Reshaping a minibinder against a 4Fe-4S ferredoxin

A lysine stands out from a cysteine-rich loop of this bacterial 4Fe-4S ferredoxin, beside a helix bearing exposed hydrophobic side chains. The ferredoxin is our target, and the binder is a helical protein of 83 residues. Every structure and every effect on binding described here is computed, not measured.

Target sequence: MDKILVVRSERCMACKTCVLECAAAHSEEKTLESAVNAEEIRFPRIILEYEESETFPIHCRHCKDAPCIAVCPTQAMSRPNEESPVILNRDKCIGCNACIIVCPFGVIKRDSDGKTLTKCDLCYERLEEGKDPACAAGCPTGAIKYVEVSELNLEKRKESIRKYKVSLEKG

Starting binder: GKYNIVYKIFRYLFIHDDKPNEKIDKKAIKRILKKYTKKMTKKEFKEFIKYLKKELKKPEDPRISRKTIKLIIKEVKIVIKKL

The two are predicted to dock like this:
């Protein structure tokens, strides 16, 4: 996968739209109504951390060399194929918490049933339909975007060049 | 009515909360109301307030605090004044 979710927290206005869009995308009918009316309501798969006056959307990074896959005793945590995000199969999960312990981002948590775990799946059903992950597609400020790594790197190189030129002008 | 879904949206925003005392930002309440009450009439907003006041009289729901319900009522009253 050559695309990643990128968060620019300075653009986040704490509207919680990403949480609601995530819920809708993982609901039976793909609607917010079905998500909030479900018999078993599931925890959201994107996490908003509030620090002072700022809000930080935190999400699974779908790591290439994923510690959560390596430690999973039942292979509930896996990639179905090389191009897939890291997927948690709830039917195979025994709730041992090993993946929670090793995740460097703290994005795996026990679900609302207290028995199984939950994690972002990068909305891979939407990806197969040619759509962006719901949190990125729904973000009104662009604080969450789904972008090509090459495009992100190009932007970073352009910024580095601008900083270099400013440094020379100050000399 | 239409306000039932709006109330459930607010409850859902707390369900992910492994921090049950986390405060909902007033700005977030305003944005949720603006987005999800576009088709509600003044009468329906008044019914929503009545419903929320009934919820305050019940034992506190562990998913949504009385403080949060009071904030929602305050913001809905502001919306009614602008109608």

The binder's first helix lays Ile5, Ile9, Tyr12 and Leu13 across a target surface that includes Lys16, Leu20, Leu32 and Val36. A loop follows, then a second helix that reaches target Met13 and Cys15. Each step makes one or two replacements in the parent sequence, the best design so far, and is judged against it.

The first step, I9Q, probably impairs binding severely. Binder Ile9 rests on target Leu20 and Leu32, whereas glutamine keeps only Leu32. The likely problem is a polar amide in a spot suited to hydrocarbon. The parent sequence keeps Ile9.

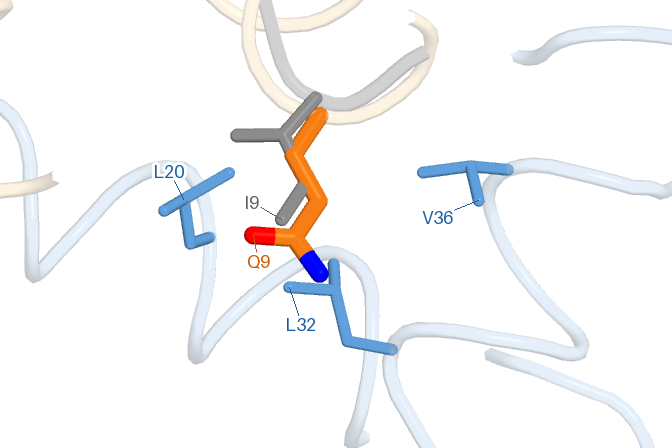
I9Q beside target Leu20, Leu32 and Val36, with the old side chain gray, the new one orange and the target's residues blue. The close-ups each come from a single predicted structure, whose polar contacts are dashed; some don't hold up in repeat predictions, and the text doesn't count them.

Next, D17G and K19S, both in the binder's loop, are expected to strengthen the complex. Position 17 has no lasting target contact before or after. Position 19 trades a salt bridge with target Glu49 for packing against Tyr50, which binder Pro20 now meets too. A flexible glycine and a shorter side chain may let the loop settle, though their shares cannot be separated. Both enter the parent sequence.

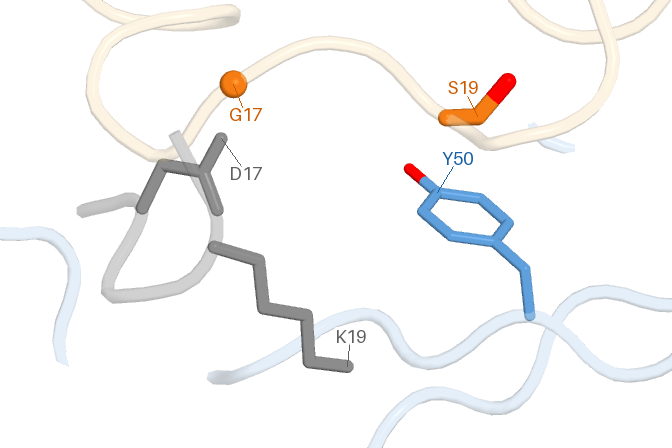
K19S and D17G near target Tyr50, with the old binder laid onto the new pose.

For R31F, in the second helix, the predicted verdict is stabilizing. Both residues lie against target Met13 and Cys15, but an aromatic ring plausibly suits these nonpolar, sulfur-containing side chains better than charged arginine does. Binder Phe14 also gains contact with target Lys16. Phe31 is carried forward.

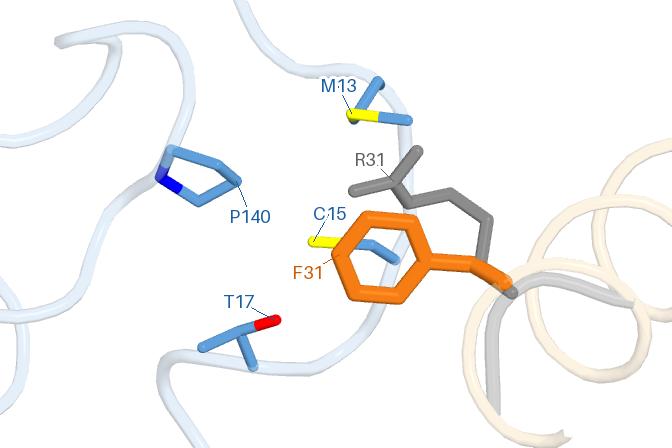
R31F with target Met13, Cys15, Thr17 and Pro140.

Combining K8N with A28S lowers the predicted affinity. In the first helix, Asn8 preserves the lysine's contact with target Val36 and its hydrogen bond to Asn37. In the second, Ser28 gives up alanine's packing on target Lys16 and hydrogen-bonds to the Ala14 backbone. Binder Phe14 and His16 lose packing as well, and neither replacement is kept.

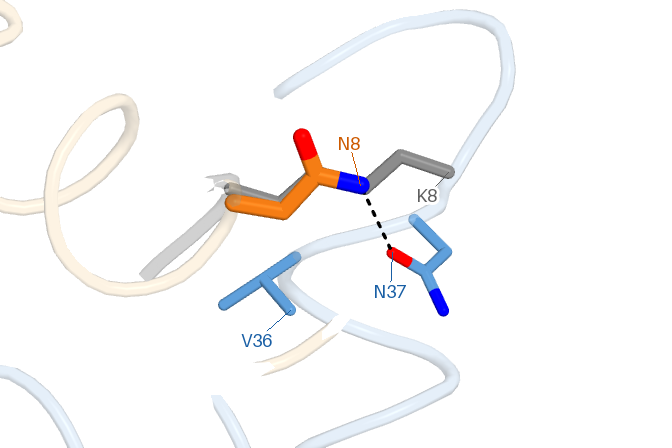
K8N with target Val36 and Asn37.

The pair S19R and A28G seems, in the model, to hurt binding badly. Arg19 restores the salt bridge to target Glu49, but the contacts of positions 19 and 20 with Tyr50 disappear. Gly28, lacking the methyl group that met target Lys16, only grazes that loop. Either loss could be responsible, and the parent sequence stands.

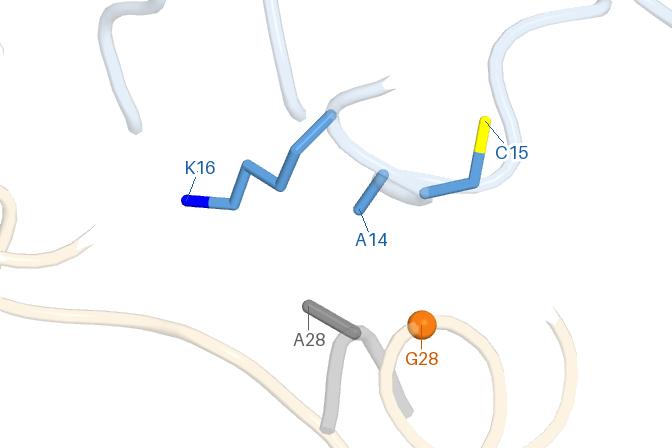
A28G with target Ala14, Cys15 and Lys16.

A28F together with Y36F probably weakens binding a great deal. Phe36, in the second helix, covers target Leu20 and Leu32 as tyrosine does. Phe28 reaches target Cys15 as well as Lys16, while binder Phe14 loses Lys16. Crowding by the ring at 28 is plausible, although the missing hydroxyl at 36 may also matter. Both are discarded.

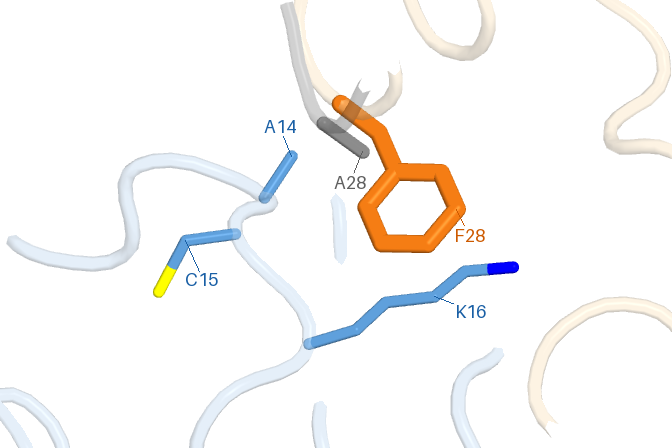
A28F with target Ala14, Cys15 and Lys16.

On its own, A28S is expected to leave the complex much weaker. Serine again exchanges packing on target Lys16 for a hydrogen bond to the Ala14 backbone, and binder Phe14, Ile15 and His16 each lose a contact. One added hydroxyl apparently unsettles the surrounding fit. This could account for the earlier loss alongside K8N, though the contacts do not explain why that pair fares less badly. Ala28 stays.

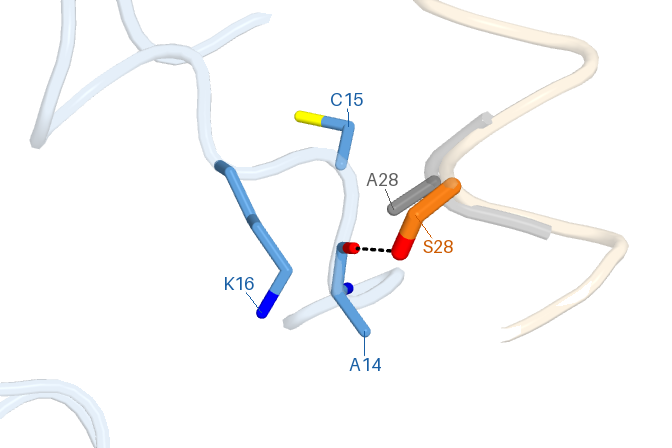
A28S with target Ala14, Cys15 and Lys16.

For Y12W with L13Q, in the first helix, the computed verdict is strongly destabilizing. Tryptophan fills much the same site as Tyr12, among target Ala23, Val36, Ile41 and Pro44, but loses Val19 and the hydrogen bond to the Arg42 backbone. Gln13 bonds to the target's Cys15 backbone while abandoning Val19 and Leu20. The new bond does not seem to repay these losses, and the pair is dropped.

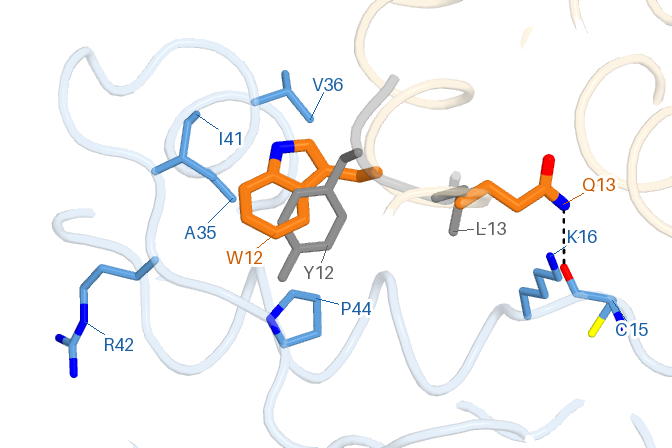
Y12W and L13Q with target Cys15, Lys16, Ala35, Val36, Ile41, Arg42 and Pro44.

Making L13T and Y36W together keeps the predicted affinity about the same. Thr13 holds target Lys16 but releases Val19 and Leu20, and Trp36 retains only Leu32. Leucine's extra contacts are therefore not indispensable, at least in this pairing, where tryptophan may compensate in a way the contacts do not reveal. The parent sequence is retained.

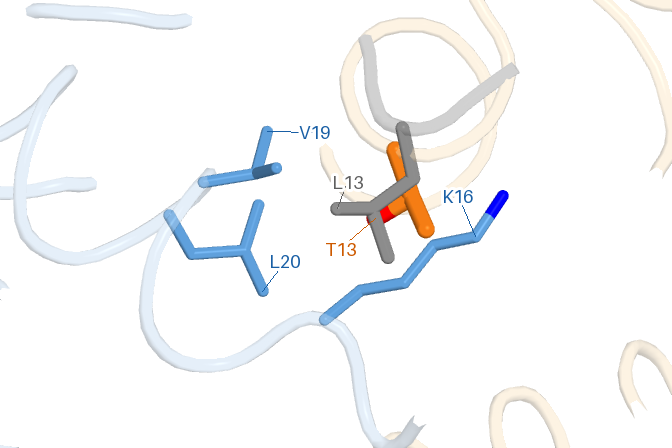
L13T with target Lys16, Val19 and Leu20.

F14A with F31Q appears to do great harm to modelled binding. At the end of the first helix, Ala14 cannot reach target Lys16 as phenylalanine does. Gln31 still touches target Met13 and Cys15, but brings polarity back to that patch. Both lost rings may contribute, and the parent sequence keeps them.

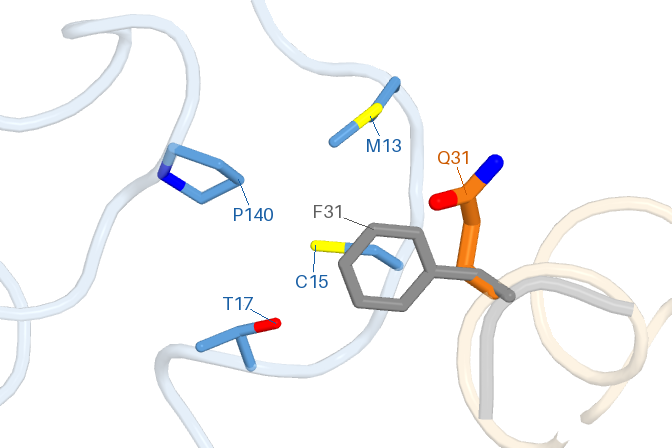
F31Q with target Met13, Cys15, Thr17 and Pro140.

F14V and A28D together probably impair binding severely. Asp28 lies against target Lys16 and forms a salt bridge with it, but Val14 has no lasting contact, and the binder's loop loses interactions with target Pro44, Tyr50 and Lys109. Pairing the lysine's charge seems a poor substitute for nonpolar packing along its side chain. Neither replacement survives.

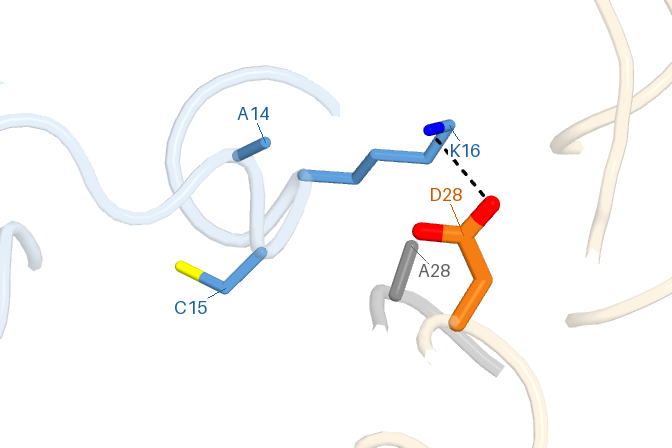
A28D with target Ala14, Cys15 and Lys16.

K35W, in the second helix, is expected to weaken the complex. By now binder Lys35 only brushes target Thr17 and Glu21, and tryptophan finds no stable partner. Binder Phe14 loses target Lys16 too. Removing a positive charge near Glu21 may cost something, but the contacts offer little explanation. Lys35 remains.

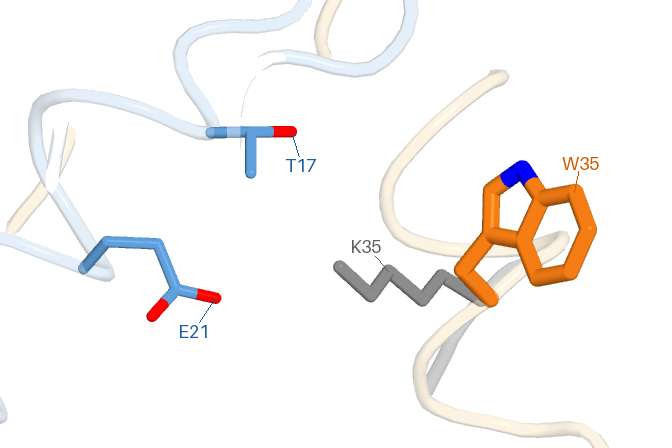
K35W with target Thr17 and Glu21.

The predicted verdict on I15P with A28Y is heavily destabilizing. Proline forfeits the packing of binder Ile15 on target Phe43 and Pro44, and may constrain the loop. Tyr28 touches target Cys15 and Lys16 while binder Phe14 loses Lys16, echoing phenylalanine at this position. The pair is set aside, with the blame unresolved.

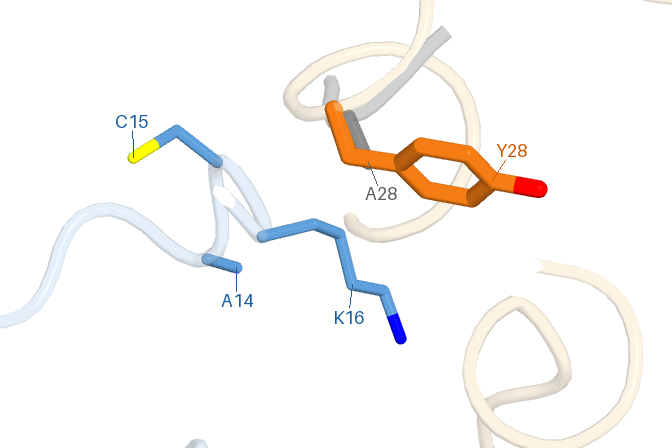
A28Y with target Ala14, Cys15 and Lys16.

K27R leaves the computed affinity essentially unchanged. Lys27, in the second helix, makes no sustained target contact, and arginine merely skims target Met13 and Ala14. That fits a charge-preserving replacement at the rim, and the parent sequence stays as it is.

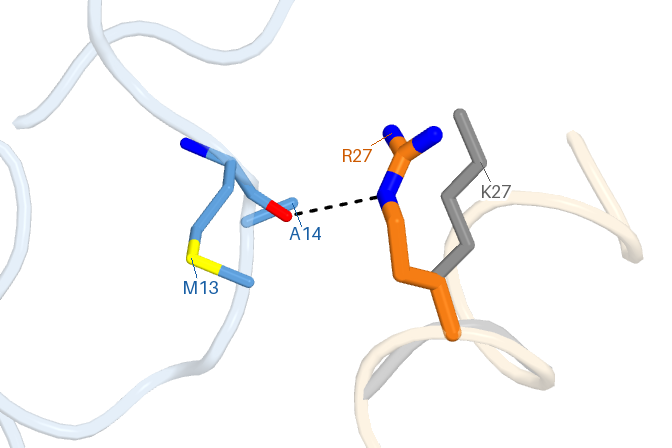
K27R with target Met13 and Ala14.

L13K with H16W seems to hurt predicted binding greatly. Lys13 bonds to the target's Cys15 backbone and loses Val19, while placing a positive charge near target Lys16. Trp16 gains target Ile47 and a hydrogen bond to the Ile46 backbone, but loses histidine's bond to Lys109. Binder Ile9 also parts from target Leu20, and binder Ala28 from Lys16. The new contacts may come at the expense of the existing fit, and both replacements are rejected.

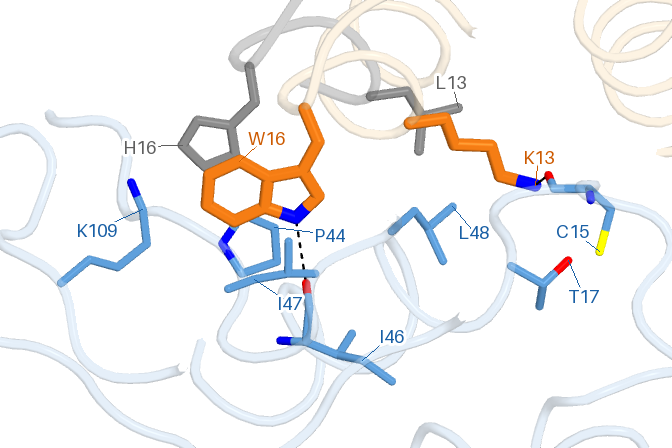
H16W and L13K with target Cys15, Thr17, Pro44, Ile46, Ile47, Leu48 and Lys109.

The best design carries D17G, K19S and R31F. It is predicted to bind far better than the starting binder, with a confidently modelled interface.

Final binder: GKYNIVYKIFRYLFIHGDSPNEKIDKKAIKFILKKYTKKMTKKEFKEFIKYLKKELKKPEDPRISRKTIKLIIKEVKIVIKKL

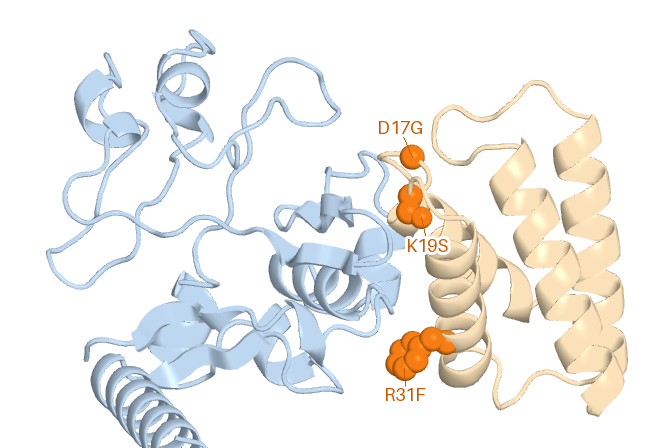
The final complex, with the target pale blue, the binder pale orange and the side chains that differ from the start as orange spheres.

Against this target, the predictions favor close nonpolar packing. The clearest evidence, from single replacements, supports binder Ile9 on target Leu20 and Leu32, an aromatic ring at 31 on Met13 and Cys15, and a small, nonpolar alanine at 28 against Lys16. Paired replacements suggest keeping Tyr12 with its hydrogen bond to the target's Arg42 backbone, Phe14 on Lys16, and Ile15 and His16 on Phe43 and Pro44. They also favor Gly17 with Ser19, a loop that lies against target Tyr50.

Position 27 accepts arginine, and positions 13 and 36 accept threonine and tryptophan together. The predictions argue against polar side chains at 9 and 31, tryptophan at 35 and, less certainly, long polar side chains at 13. No design that departs from alanine at 28 holds up, and a new hydrogen bond or salt bridge there is not expected to repay disturbed packing.